# Reshaping a nanobody against a Streptomyces endonuclease

The target is a DNA/RNA non-specific endonuclease from Streptomyces, or possibly one domain of it. The site the nanobody faces consists mostly of beta strands, with a few loop residues alongside, and it offers a mix of hydrophobic, polar and charged side chains.

Target sequence: MTRFGTGVNDCRATGAVAHIDQYELRPWRLNPKWAPAGFERLPVGNRAALHLIGNQMGGDNGTLRNFVAGYQTPANSPDMRGLENDITKAVKSGETISLGVLPVYKGADPAIPAEIIMYAVGNKGYRLDCTVYNRAVGGYSCSQRSSGGKLSVP

Starting nanobody: QVQLVESGGALVQPGGSLRLSCAASGRITRIDLTRWYRQAPGKEREWVAYIFHDFGFTLYEDSVKGRFTISRDDARNTVYLQMNSLKPEDTAVYYCAATIQVGLQTDLYWGQGTQVTVSS

Structure prediction before any mutation:
């Protein structure tokens, strides 16, 4: 079950949460047709509408509330997609996952998030606490990624 | 400029209760996420509880589930951590961190920490 933030403040997504079990998974991914705020200001050869909750995890392609503008490579793929694949793998192995995804708007363009926080907790011990850097050089950092207990604080 | 201030840390006996507060002050458009962490002497900092404000969505570390409750008072820009059935292993400095929107910008803010000591 997926829930989105109460509004798109200044035409930008404010976050999403989802409760994901094996019945929420979908074998298909659908490409969005929506252009989130700030999309047109990203480089034409390297821009994407990033899902907050991926369609494969039950995310809605039909609302702008589920999308932020970002760099296709590497922020969307492989960086964010790799973390999403970790989550779906955990669900396929029997976890029920509570997932929160929060864009952080602290960059030069207030419509484009500089970072995307991803936080997940599974009922059988799965943990993910990562930040994806929404930039052309990419990167992400994780304080937890299914390794248990330990937390890095910046 | 936004500031976070934790309060409510104290010395308590095992089995006791405390309520910690994390108060945000300054120009705040909204608080998106508040997280509580703790760090015991000689140990790594660990997460305790998260609240996603817009959703009322809460997450707890297994060792505190059922004993600790995170809640909020949006009128006061304050998040609480109610800690019940305290144990000596809950002894730590407790920190709050919040993702806060100011105008169109969002950023992460940290408090200075509040000491909780559980001992007989």
């Amino acid at each position: 079950m997926t829930r989105f933030g109460t509004g798109v403040n200044d035409c930008r997504a404010t976050g999403a949460v989802a409760h994901i079990d094996q019945y929420e998974l979908r074998p298909w991914r659908l490409n969005p047709k929506w252009a989130p705020a700030g999309f047109e200001r990203l480089p034409v050869g390297n821009r994407a509408a990033l899902h907050l909750i991926g369609n494969q995890m039950g995310g809605d392609n039909g609302t702008l509330r589920n999308f932020v503008a970002g760099y296709q490579t590497p922020a969307n793929s492989p960086d964010m997609r790799g973390l999403e694949n970790d989550i779906t793998k955990a669900v396929k192995s029997g976890e029920t996952i509570s997932l929160g995804v929060l864009p952080v708007y602290k960059g030069a363009d207030p419509a484009i998030p500089a970072e995307i926080i991803m936080y997940a907790v599974g009922n059988k011990g799965y943990r993910l606490d990562c930040t994806v850097y929404n930039r052309a050089v990419g990167g992400y950092s994780c304080s937890q990624r299914s390794s248990g207990g330990k937390l890095s604080v910046p | 400029q936004v500031q976070l201030v934790e309060s409510g840390g104290a010395l308590v006996q095992p089995g006791g209760s405390l309520r910690l507060s994390c108060a945000a002050s300054g120009r705040i458009t909204r608080i998106d996420l508040t997280r509580w962490y703790r760090q015991a002497p000689g140990k790594e900092r660990e997460w305790v509880a998260y609240i996603f404000h817009d959703f009322g969505f809460t997450l707890y570390e297994d060792s505190v589930k059922g004993r600790f409750t995170i809640s909020r008072d949006d009128a006061r820009n304050t998040v609480y951590l109610q800690m019940n059935s305290l144990k000596p292993e809950d002894t730590a400095v407790y920190y709050c961190a919040a993702t806060i929107q100011v105008g169109l910008q969002t950023d992460l803010y940290w408090g200075q920490g509040t000491q909780v000591t559980v001992s007989s």

Residues are numbered sequentially along each chain, not by an antibody scheme. All structures and binding effects described here are computed rather than measured. Each step makes its replacements in the current lead, the best design up to that point.

## Step 1: F55->Q

The replacement F55->Q, in the binder's CDR2 loop, leaves predicted binding essentially unchanged. The phenylalanine lies against target residues R3, F4, G5, G15, A16 and V17, and its backbone hydrogen bonds to R3. Glutamine keeps that bond and much of the packing, and adds a hydrogen bond to the backbone of target G15. Elsewhere, binder D32 loses touch with target L102. The gains and losses may simply cancel, and the starting design remains the current lead.

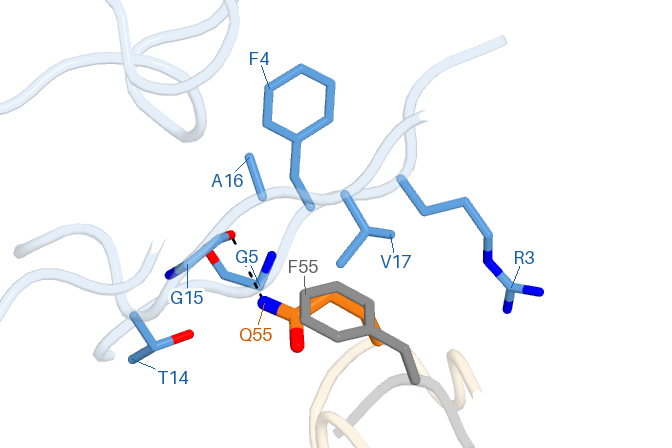
F55->Q beside target R3, G5, G15 and V17, with the old side chain in gray, the new one in orange and target residues in blue. In every panel, a dashed line is a polar contact in that particular model; only those that persist from model to model count as bonds in the text.

## Step 2: F57->D

With F57->D, also in CDR2, the modelled interaction gets weaker. The ring rests on target V17 and S98, whereas the aspartate variant cannot be placed reliably. A short, charged side chain is probably a poor cover for valine, since it gives up water without gaining a partner for its charge. F57 stays.

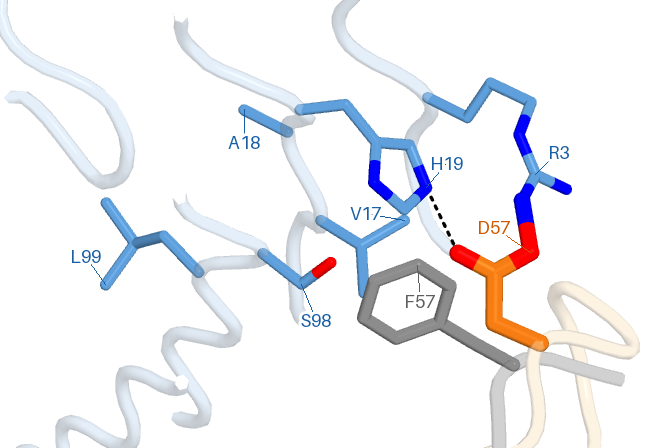
F57->D near target V17, H19, S98 and L99.

## Step 3: D32->I/F52->Y

Pairing D32->I in CDR1 with F52->Y in CDR2 is predicted to diminish binding sharply. In the current lead, D32 touches target L102, and F52 sits over target V17 and G100. The variant has no dependable bound arrangement to compare. The added hydroxyl may be hard to accommodate, or the branched isoleucine may fit badly, but their effects cannot be separated. Neither is kept.

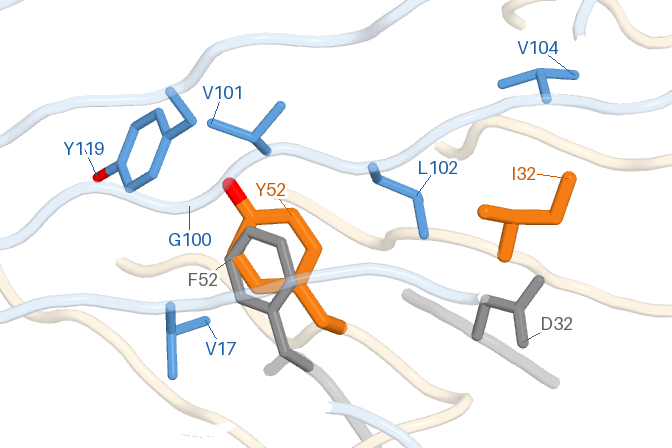
D32->I/F52->Y with target V17, G100, L102 and Y119.

## Step 4: T106->V/D107->Y

In CDR3, T106->V/D107->Y has a strongly negative predicted effect. Binder T106 hydrogen bonds to the backbone of target Y105 through both its own backbone and its side chain, while binder D107 forms a salt bridge with target K106. Valine lacks the hydroxyl and tyrosine lacks the charge. Either loss could matter, though how this variant sits on the target is uncertain. The pair is dropped.

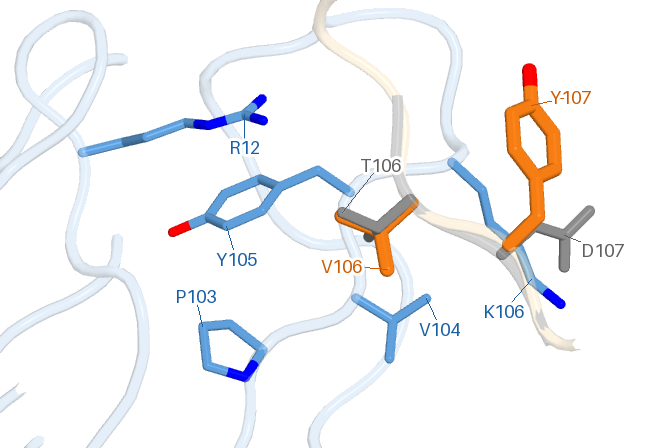
T106->V/D107->Y, overlaid on the earlier design's pose, near target V104, Y105 and K106.

## Step 5: D32->Y

A nanobody carrying only D32->Y is predicted to bind more weakly. Aspartate meets target L102 here, and an aromatic ring might seem a more natural neighbor for leucine. Yet no trustworthy placement emerges for the variant. The broad, rigid ring may not suit the space, and the current lead keeps D32.

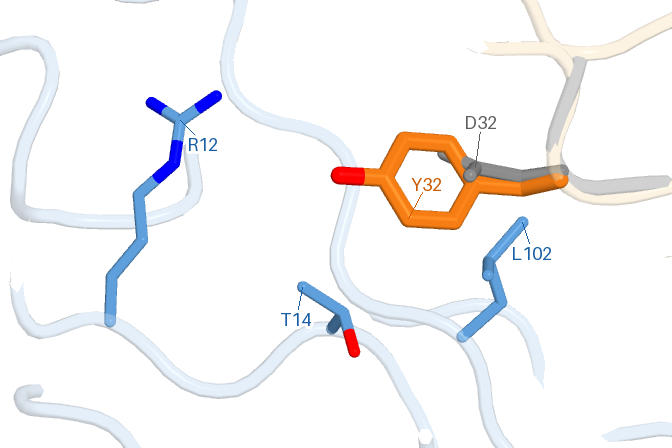
D32->Y, overlaid on the earlier design's pose, with target R12, T14 and L102.

## Step 6: T99->Y

The modelled interaction gets stronger with T99->Y in CDR3. Threonine reaches only target L102, while tyrosine extends across L102, V104 and I117. Covering this aliphatic patch with a ring is the likely source of the gain. It comes even though binder E61 loses its salt bridge to target R127, and the side chain of binder T106 loses its hydrogen bond to target Y105. This variant becomes the current lead.

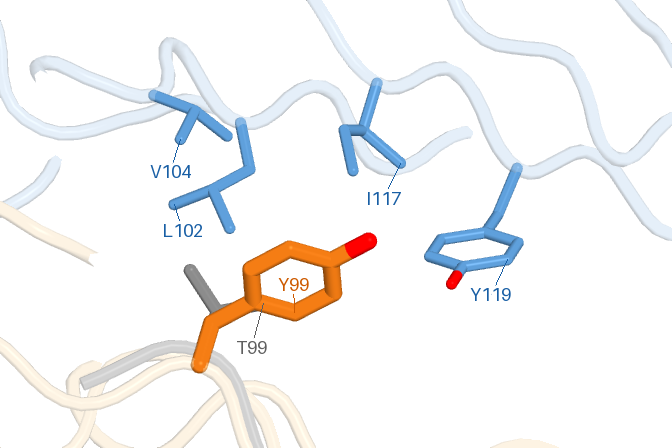
T99->Y facing target L102, V104, I117 and Y119.

## Step 7: L104->D

Further along CDR3, L104->D makes little difference to predicted binding. Like leucine, aspartate touches target P110 and hydrogen bonds to target R12 through its backbone. Binder R30 also picks up a contact with target T14. A main-chain bond needs no particular side chain, which may explain the tolerance. The replacement is not carried forward.

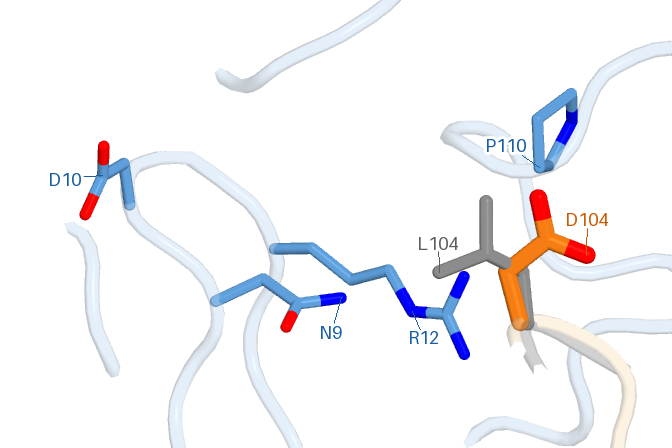
L104->D among target N9, D10, R12 and P110.

## Step 8: Y99->R

After Y99->R, predicted binding is greatly reduced. The tyrosine covers target L102, V104 and I117, and with arginine the complex is no longer well defined. Arginine has ample reach, but those hydrophobic residues offer nothing to its charged tip. The patch seems to call for nonpolar surface as well as size, and Y99 is retained.

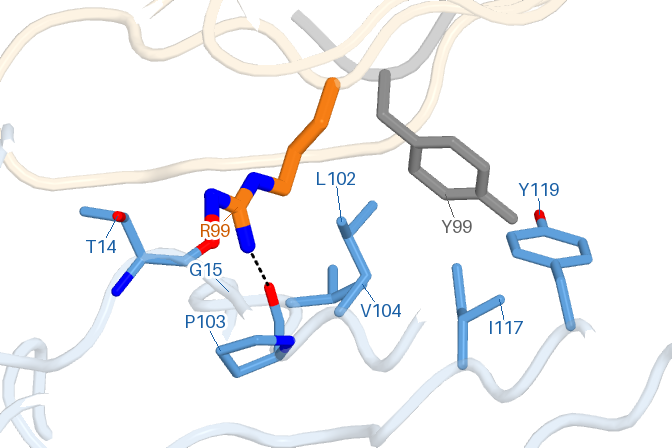
Y99->R with target L102, V104, I117 and their neighbors.

## Step 9: T29->F/Y99->T

Combining T29->F in CDR1 with the reversal Y99->T gives a design predicted to bind far more weakly. Binder T29 has no consistent contact with the target, and phenylalanine only grazes target N9. At position 99, threonine keeps target L102 but gives up V104 and I117. Step 6 suggests that this lost coverage accounts for some of the drop, though F29 may contribute too. The current lead stands.

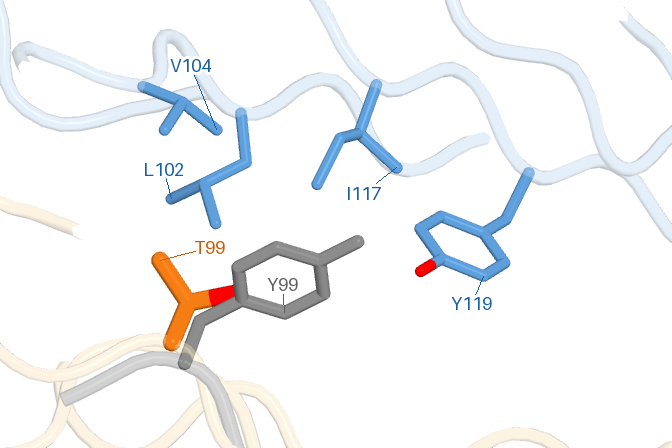
The Y99->T replacement beside target L102, V104, I117 and Y119.

## Step 10: T106->Y

T106->Y makes the modelled interaction much weaker. In the current lead, the threonine nestles against target V104 and pairs backbone to backbone with target Y105. Such pairing holds the chains close together, so a bulky ring could disrupt it, although the variant's geometry is too uncertain to confirm this. Threonine stays.

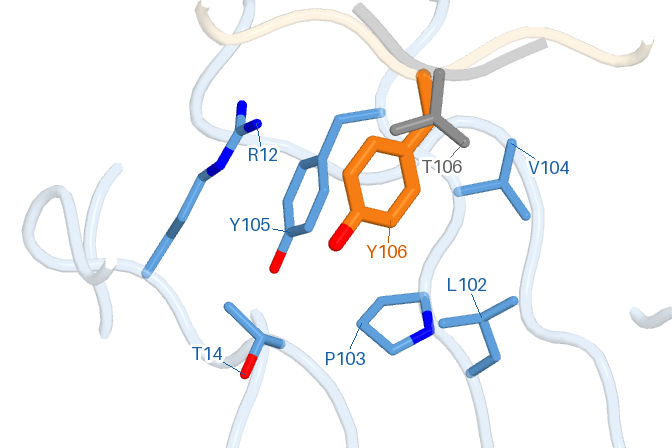
T106->Y near target R12, L102, V104 and Y105.

## Step 11: F52->P

Back in CDR2, F52->P is predicted to boost binding. The phenylalanine lies against target V17, G100 and Y119, while proline only brushes V17 and Y119. Binder D54 also loses its hydrogen bonds to target T6, so the contacts do not explain the gain. Proline restricts the backbone and might favor a useful loop shape, but that is conjecture. P52 joins Y99 in the current lead.

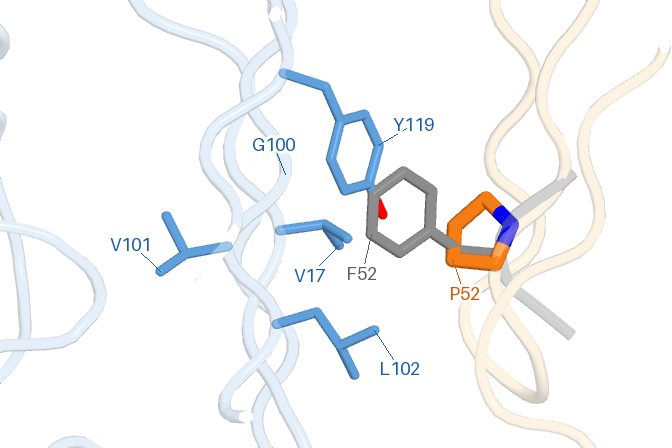
F52->P opposite target V17, G100, L102 and Y119.

## Step 12: R35->N

For R35->N in CDR1, the predicted effect is large and negative. The arginine forms a salt bridge with target D129. Asparagine is neutral and much shorter, so it cannot reproduce that pairing, and the variant finds no clear position on the target. The salt bridge plausibly acts as an anchor, and R35 is kept.

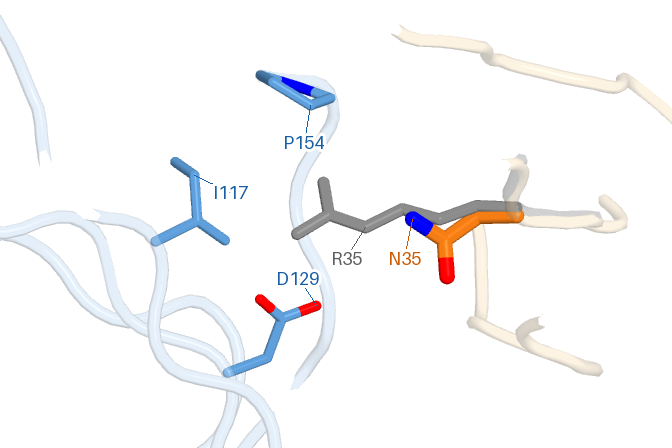
R35->N, overlaid on the earlier design's pose, with target I117, D129 and P154.

## Step 13: F57->Q

Predicted binding falls steeply with F57->Q. In the current lead, the ring spans target V17, H19, S98 and L99, while the glutamine variant yields no reliable picture of its contacts. Neutral glutamine and the charged aspartate of step 2 both fare worse than phenylalanine, which points to loss of the broad hydrophobic ring as the shared cause. F57 remains.

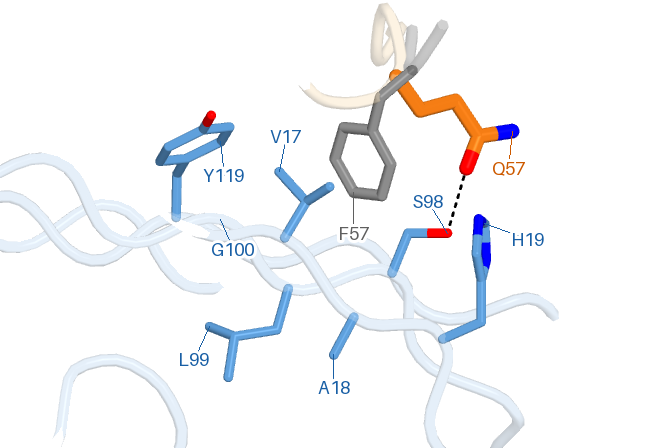
F57->Q alongside target V17, H19, S98 and L99.

## Step 14: L104->T

With L104->T, the modelled interaction holds about steady. Threonine gives up leucine's packing against target D10 and P110 but preserves the backbone hydrogen bond to target R12. Together with step 7, this suggests that the main chain matters more here than the side chain. The current lead keeps leucine.

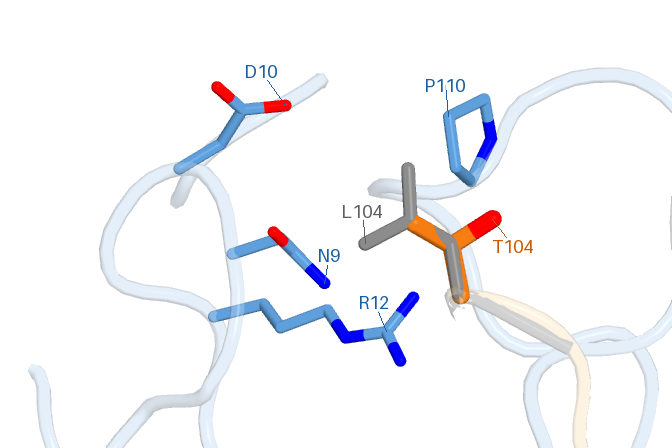
L104->T next to target N9, D10, R12 and P110.

## Step 15: D32->R/G56->N

The design with D32->R in CDR1 and G56->N in CDR2 is predicted to bind more tightly. Where aspartate touches only target L102, arginine also lies along target N9 and T14 and hydrogen bonds to N9. Its flexible stem and polar tip may suit this mixed surface better than the isoleucine or tyrosine tried earlier. Binder G56 makes glancing contact with target R3, and asparagine has no lasting partner on the target. The contacts point toward R32, but neither replacement is tested alone, so the gain belongs to the pair. Both are carried forward.

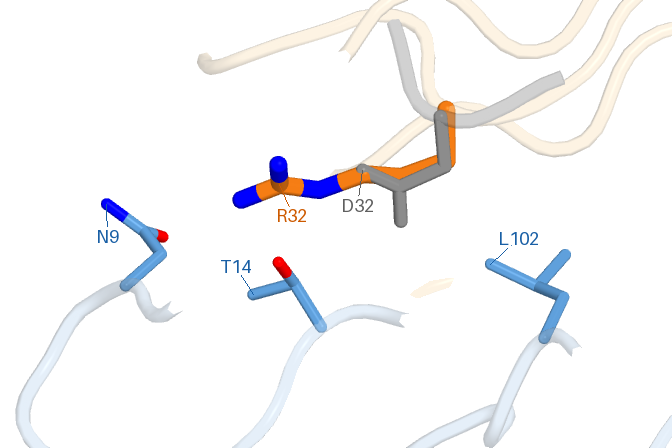
The D32->R replacement with target N9, T14 and L102.

## The resulting design: D32->R/F52->P/G56->N/T99->Y

The best design overall is the one from step 15. It is predicted to bind far more tightly than the starting nanobody, and its interface is modelled with confidence.

Final sequence: QVQLVESGGALVQPGGSLRLSCAASGRITRIRLTRWYRQAPGKEREWVAYIPHDFNFTLYEDSVKGRFTISRDDARNTVYLQMNSLKPEDTAVYYCAAYIQVGLQTDLYWGQGTQVTVSS

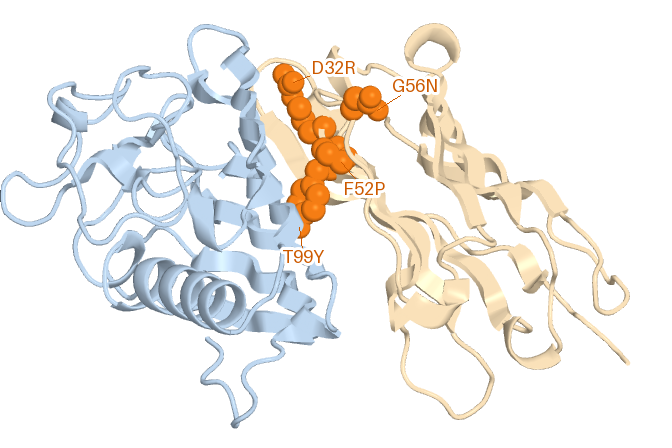
The whole final complex, with the target in pale blue, the binder in pale orange and the side chains that differ from the start as orange spheres.

## What this target wants from a binder

The predictions favor aromatic cover over the target's hydrophobic strand residues: tyrosine at binder position 99 for target L102, V104 and I117, and phenylalanine at position 57 for the surface around target V17. Binder L33, W47, Y50 and L59 add packing around target Y119 and V121, though no step tests them.

Among the polar contacts, the predictions favor arginine at binder position 35, opposite target D129, and a compact threonine at 106, where the backbone pairs with target Y105. Arginine at 32, reaching target N9, is favored in combination with asparagine at 56. Proline is preferred at 52, for reasons the contacts leave open. Binder positions 55 and 104 are more forgiving, accepting the polar side chains tried with little predicted change.

The replacements to avoid, by the same predictions, are those that trade the binder's rings at 57 or 99 for polar or charged side chains, remove the positive charge at 35, or put a bulky tyrosine at 32 or 106.